Client: This site on a bacterial cupin domain-containing protein mixes exposed valines with acidic and basic side chains. A binder has to cover greasy patches without stranding the charges beside them. How does a nanobody manage that?

The target is: MQTASKHLDELEWDRWPLDQVALRGKAEWKELLGSGSGCQNDMTMGVVRIRQGESLEPHYHAQPETYFTLSGRGTVTIEDVVHEVEPGRMLFIPGNARHQINNVDEADLMILYVFAISDFGKVKYHF

The starting nanobody is: QVQLQESGGGLVQPGGSLRLSCAASGFTFSEYEMYWVRQAPEKGLEWVSTIKFKSGKTFYKDSVKGRFTVSRDNAKNTLYLQMNSLKPEDAAQYYCAKAQKVGRSRRITTDSRGQGTQVTVSS

The predicted pose of the binder on its target:
């Protein structure tokens, strides 16, 4: 059993492959805790970044997910309900609920995401 | 109570144009950011555009940038969306919505938007 420590600046932004961007949007992310970390943990955590005018397009996955907005402003639509988000806003997204993120303002939207699963590679996204 | 009434939708061919209007009442329109959002069957409610009330700055989802223009007339309490170069993927029910002020519930509900206006793009 080990502790883990990472700073966002130690990581590079991951992106969807270019041929998937039309379906999935242009979201970028940094995995802080999850697959390949060397830790046995019950959770996956990272930060998603959505630039002005960009999105993570509608999708669902079996695992419940929590969003916590770190900076910027946007919307997170969960099923048919649009939630405005701003720094300090928490949203819980039930398993299999369809959701999307849009940056509606000028600054980058930065959201901490958390899954109750030890390996991010096991989260199957359905767009 | 907040009332928003969208109009100006219709059937157009690809490449066509429409101008949507949103008549607002029951709040001080000039003091609120306004959104356009749209709903298509497979995408849920999708943000389209924002217009700020102080600066008048506008923001657009990338898929509509360069084709859509949001504007407002505070004297008439009216929000507009000029839609040019329409594509089949733009077909949706379009709603205007009032943004909530900071520190309050941040949900866009049926009470925070109008009935919508349908935009259909024939292929």

Consultant: Its CDR3 pairs backbone to backbone with a target strand, while CDR1, CDR2 and the framework cover neighboring strands and loops. Every structure and outcome here is a computational prediction, with no assay behind it. Numbering runs sequentially along each chain, not by an antibody scheme. Each mutant is compared with the template, the best design so far.

Client: What is the expected outcome of R107V in the binder's CDR3?

Consultant: Binding is likely improved. Arginine rests against target H83; valine keeps that contact and adds target V81. Binder A99 also comes to lie against target E84, and binder R106 gains a salt bridge to it. A compact, beta-branched side chain plausibly suits this strand pairing. R107V enters the template.

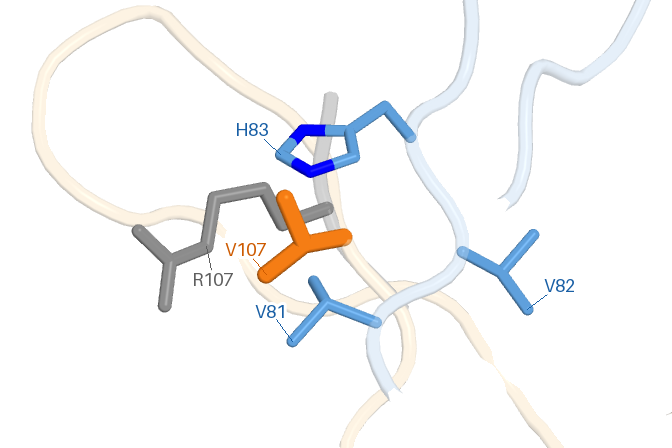
R107V beside target V81, V82 and H83, with the old side chain gray, the new one orange and target residues blue. The close-ups each come from a single predicted structure, whose polar contacts are dashed; the text goes by what most predictions agree on, which may be fewer bonds.

Client: True or false: R106N, next door, would favor binding.

Consultant: False; it is predicted to disfavor binding strongly. Arginine holds target E84 through a backbone hydrogen bond, packing and a salt bridge. Asparagine is short and neutral, and the mutant has no reliable docked structure.

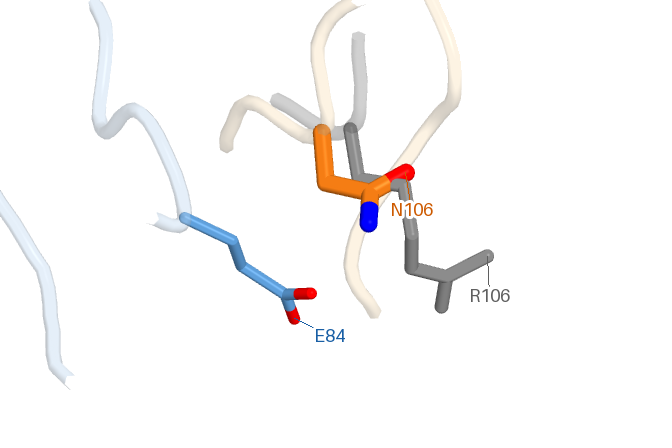
R106N laid onto the template's pose, with target E84.

Client: Does R106Y make this a better binder?

Consultant: No, a far worse one by prediction. Tyrosine offers bulk but no positive charge for target E84. That may be the trouble, though the mutant's placement is too uncertain to tell.

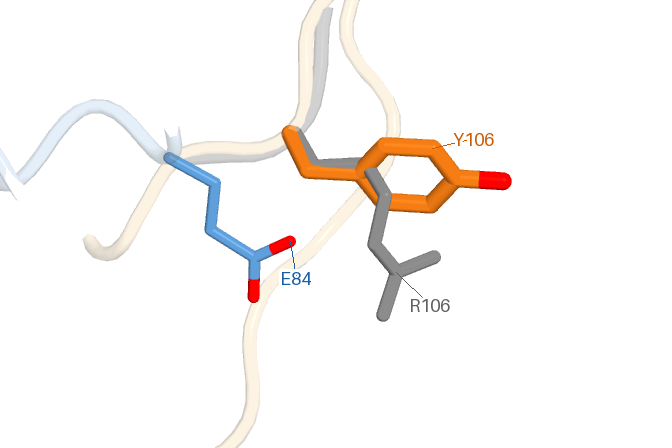
R106Y with target E84.

Client: Is the binder worse after V107L?

Consultant: Yes, it is expected to bind far worse. Valine fits against target V81 and H83, whereas leucine yields no trustworthy complex. Both are hydrophobic, so length or branching probably matters.

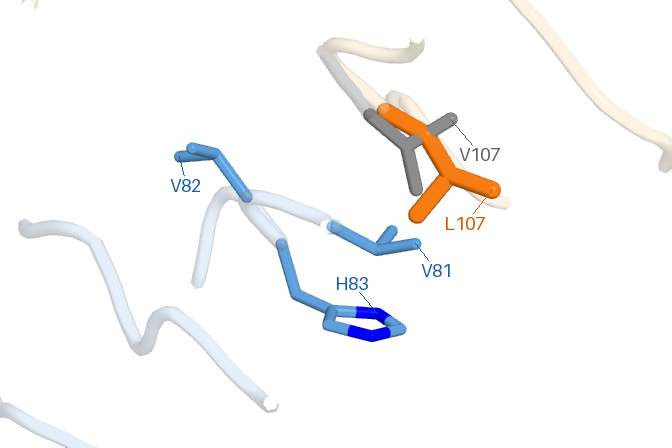
V107L with target V81, V82 and H83.

Client: Does Y35R in CDR1 improve binding, or is it a liability?

Consultant: It's a severe predicted liability. Tyrosine lies against target T75 and E84 and hydrogen-bonds to the latter. With arginine no dependable pose emerges, suggesting that a complementary charge cannot replace the ring.

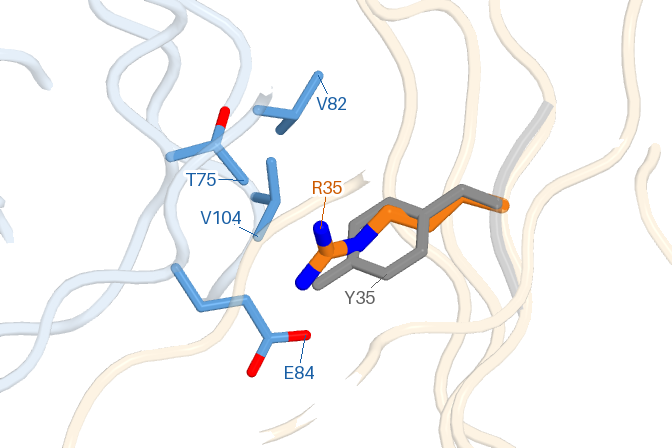
Y35R laid onto the template's pose, with target T75, V82, E84 and V104.

Client: What should I expect from F59Y in CDR2?

Consultant: Binding is likely much impaired. Phenylalanine covers target Q52, V104, D105 and E106. The added hydroxyl may be hard to accommodate there, but without a credible pose the cause stays open.

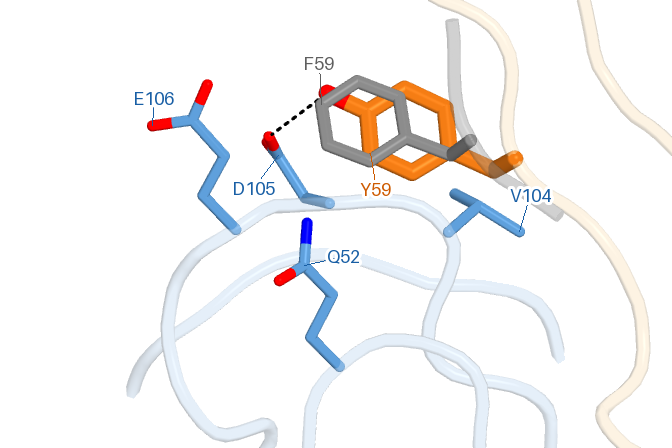
F59Y with target Q52, V104, D105 and E106.

Client: True or false: F59L would favor binding.

Consultant: False; modelled binding weakens. Of the ring's partners, leucine keeps only target D105. Binder L45 and K57 gain packing against target V82 and E106 respectively, while binder A99 loses target E84. Leucine seems unable to span the loop as a flat ring does.

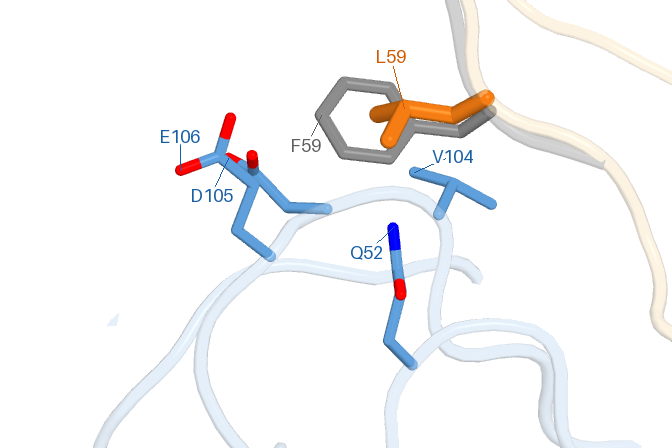
F59L with target Q52, V104, D105 and E106.

Client: Does R106S in CDR3 make a better binder?

Consultant: No, a much worse one is predicted. Serine cannot reproduce arginine's salt bridge to target E84, and the mutant finds no convincing placement.

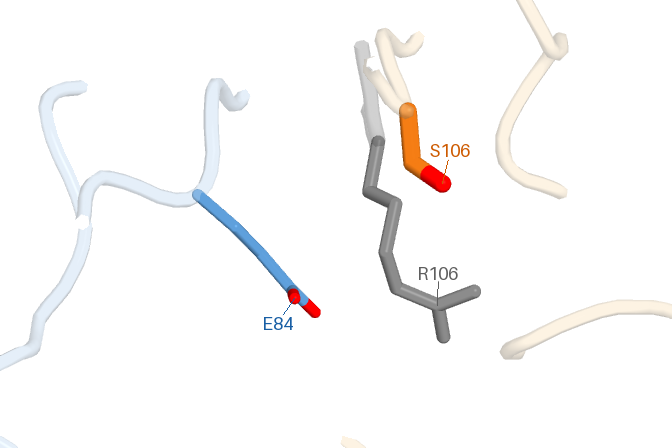
R106S with target E84.

Client: Is the binder worse after R106P?

Consultant: Yes, computed binding is far worse, with no reliable pose. Proline lacks both the charge and a backbone NH, so it could disrupt the strand pairing with target E84 as well as the salt bridge.

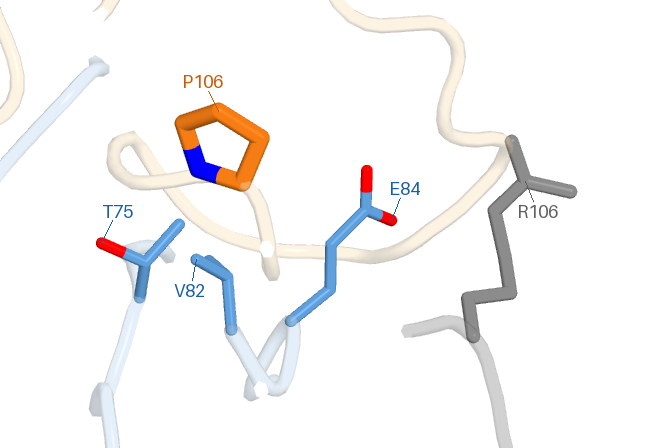
R106P laid onto the template's pose, with target T75, V82 and E84.

Client: Is R104S in CDR3 an improvement or a liability?

Consultant: It improves predicted binding. Both residues hydrogen-bond to target R89 through their backbone, so the contacts alone don't explain the gain. Removing a positive charge near that arginine may help. The template now carries R104S/R107V.

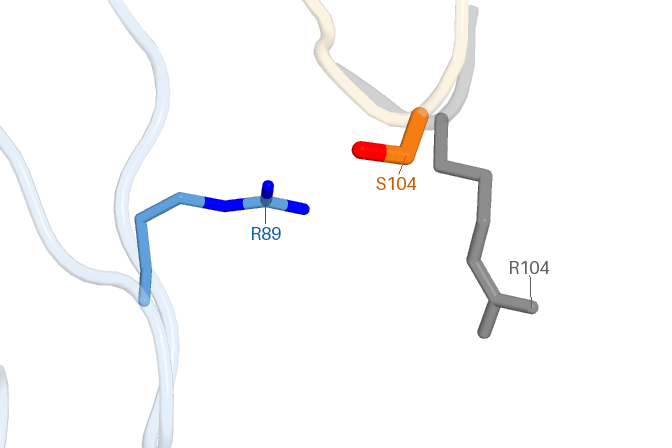
R104S with target R89.

Client: How is R106Q expected to compare with that template?

Consultant: It is likely much weaker. Glutamine retains some of arginine's reach and can donate hydrogen bonds, but cannot form an ion pair with target E84. Where this mutant sits is unresolved.

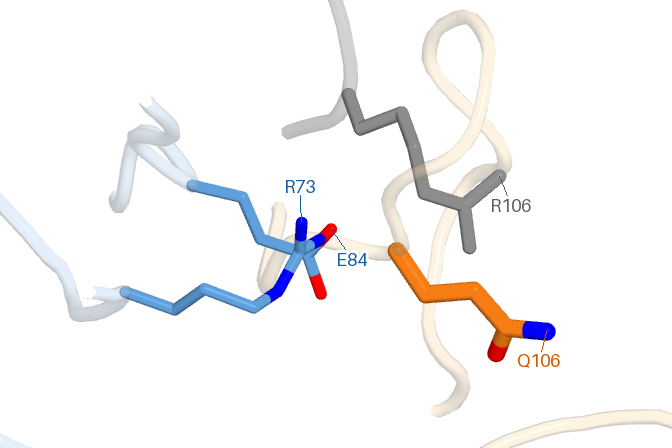
R106Q laid onto the template's pose, with target R73 and E84.

Client: True or false: E33H in CDR1 would favor binding.

Consultant: False; predicted binding falls sharply. The template's glutamate sits near the like charge of target E84, while histidine makes no persistent target contact. Removing the repulsion is apparently not enough, and the contacts don't explain so large a loss.

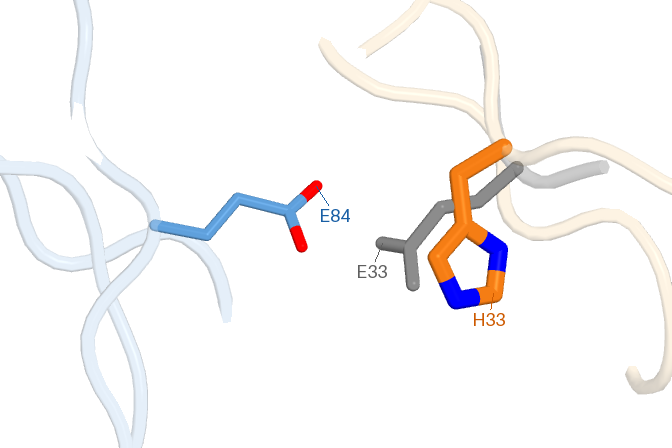
E33H with target E84.

Client: Does E33K make a better binder?

Consultant: Yes, it is predicted to. Lysine replaces the like-charge encounter with a salt bridge to target E84, and binder S104 gains another hydrogen bond to target R89. Unlike histidine, lysine is long and reliably positive, which probably makes the difference. The template becomes E33K/R104S/R107V.

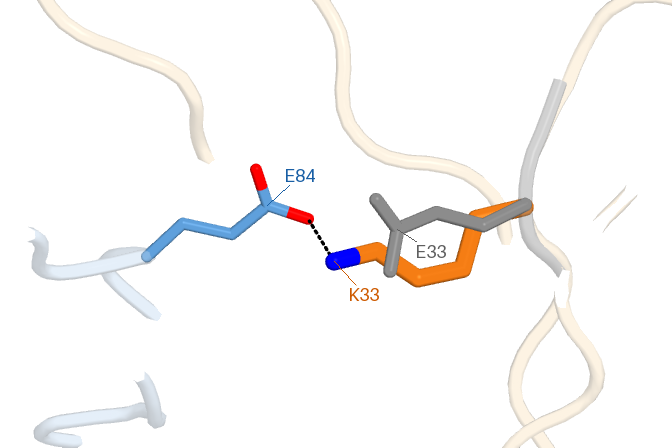
E33K with target E84.

Client: On this template, is the binder worse after R106N?

Consultant: Yes, far worse in the prediction. Asparagine keeps the backbone pairing and packing with target E84, but an ordinary hydrogen bond replaces the salt bridge. Binder K33 apparently cannot stand in for the missing arginine.

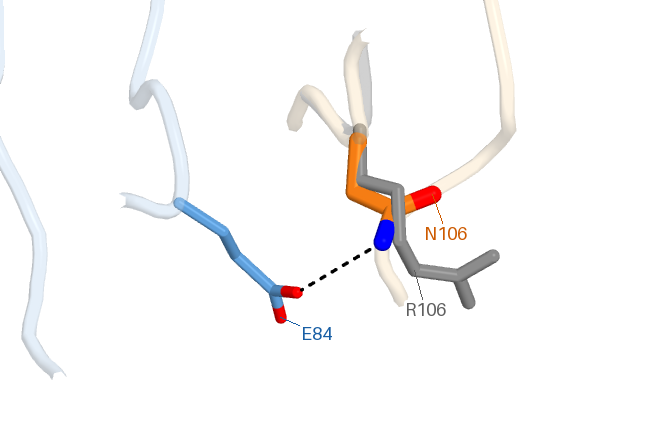
R106N with target E84.

Client: Does Y35M in CDR1 help, or is it a liability?

Consultant: It's expected to be a major liability. Methionine only grazes target T75, E84 and V104, giving up tyrosine's hydrogen bond and packing with E84. Binder W47 also loses contact with target G53. A flexible chain seems a poor substitute for the rigid, hydroxyl-bearing ring.

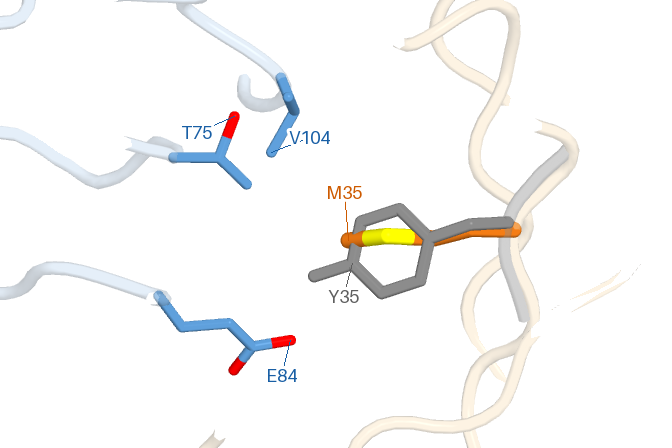
Y35M with target T75, E84 and V104.

Client: What is the expected outcome of F59R in CDR2?

Consultant: Binding is likely greatly impaired. Arginine still meets target Q52, V104, D105 and E106, and even adds a salt bridge to E106, so the contacts don't account for the drop. Perhaps stripping water from its charge costs more than the bridge repays.

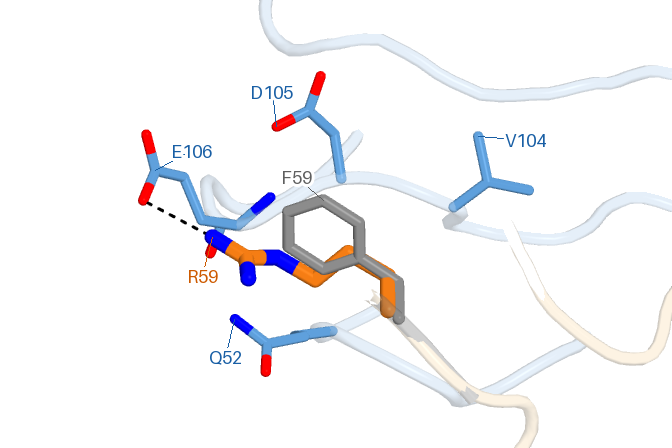
F59R with target Q52, V104, D105 and E106.

Client: True or false: R106S would favor binding on the current template.

Consultant: False; it is predicted to disfavor binding. Serine preserves the backbone pairing and packing with target E84, but trades the salt bridge for a hydrogen bond. Binder S104 also loses its added hydrogen bond to target R89. Again, a neutral donor seems insufficient.

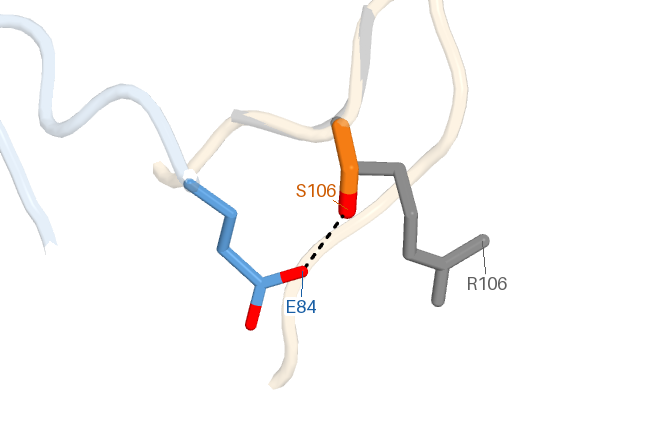
R106S with target E84.

Client: Which design comes out best overall?

Consultant: E33K/R104S/R107V, which has a confidently modelled interface and is predicted to bind far better than the start.

Its sequence is: QVQLQESGGGLVQPGGSLRLSCAASGFTFSEYKMYWVRQAPEKGLEWVSTIKFKSGKTFYKDSVKGRFTVSRDNAKNTLYLQMNSLKPEDAAQYYCAKAQKVGSSRVITTDSRGQGTQVTVSS

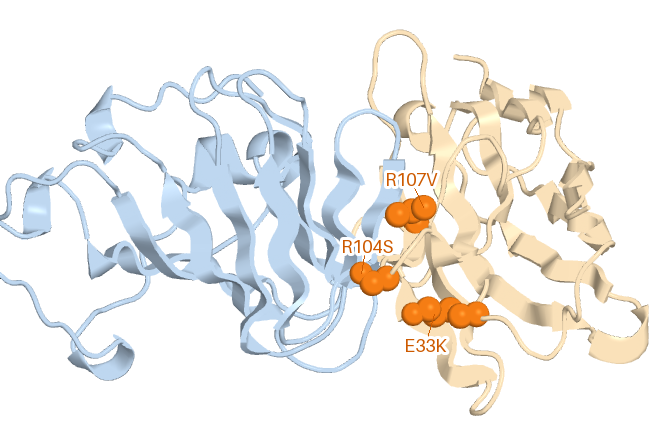
The whole final complex, with the target pale blue, the binder pale orange and the E33K/R104S/R107V side chains as orange spheres.

Client: So what does this target want from a binder?

Consultant: The predictions favor surrounding target E84 with positive charge from binder K33 and R106, plus the ring and hydroxyl of binder Y35. In CDR3, R106 and I108 pair with the target strand's backbone, compact V107 covers target V81 and H83, and small, neutral S104 suits target R89.

Along the target's loop, binder F59 and framework W47 supply aromatic packing around target V104, while binder K52 and K57 pair with target D105 and E106. Binder W47, K52, K57 and I108 are never varied, so their roles rest on modelled contacts alone.

The predictions disfavor neutral replacements at binder position 106, leucine at 107, histidine at 33, arginine or methionine at 35, and tyrosine, leucine or arginine at 59. Positive charge appears to pay where it reaches a target acid without displacing a well-fitted ring.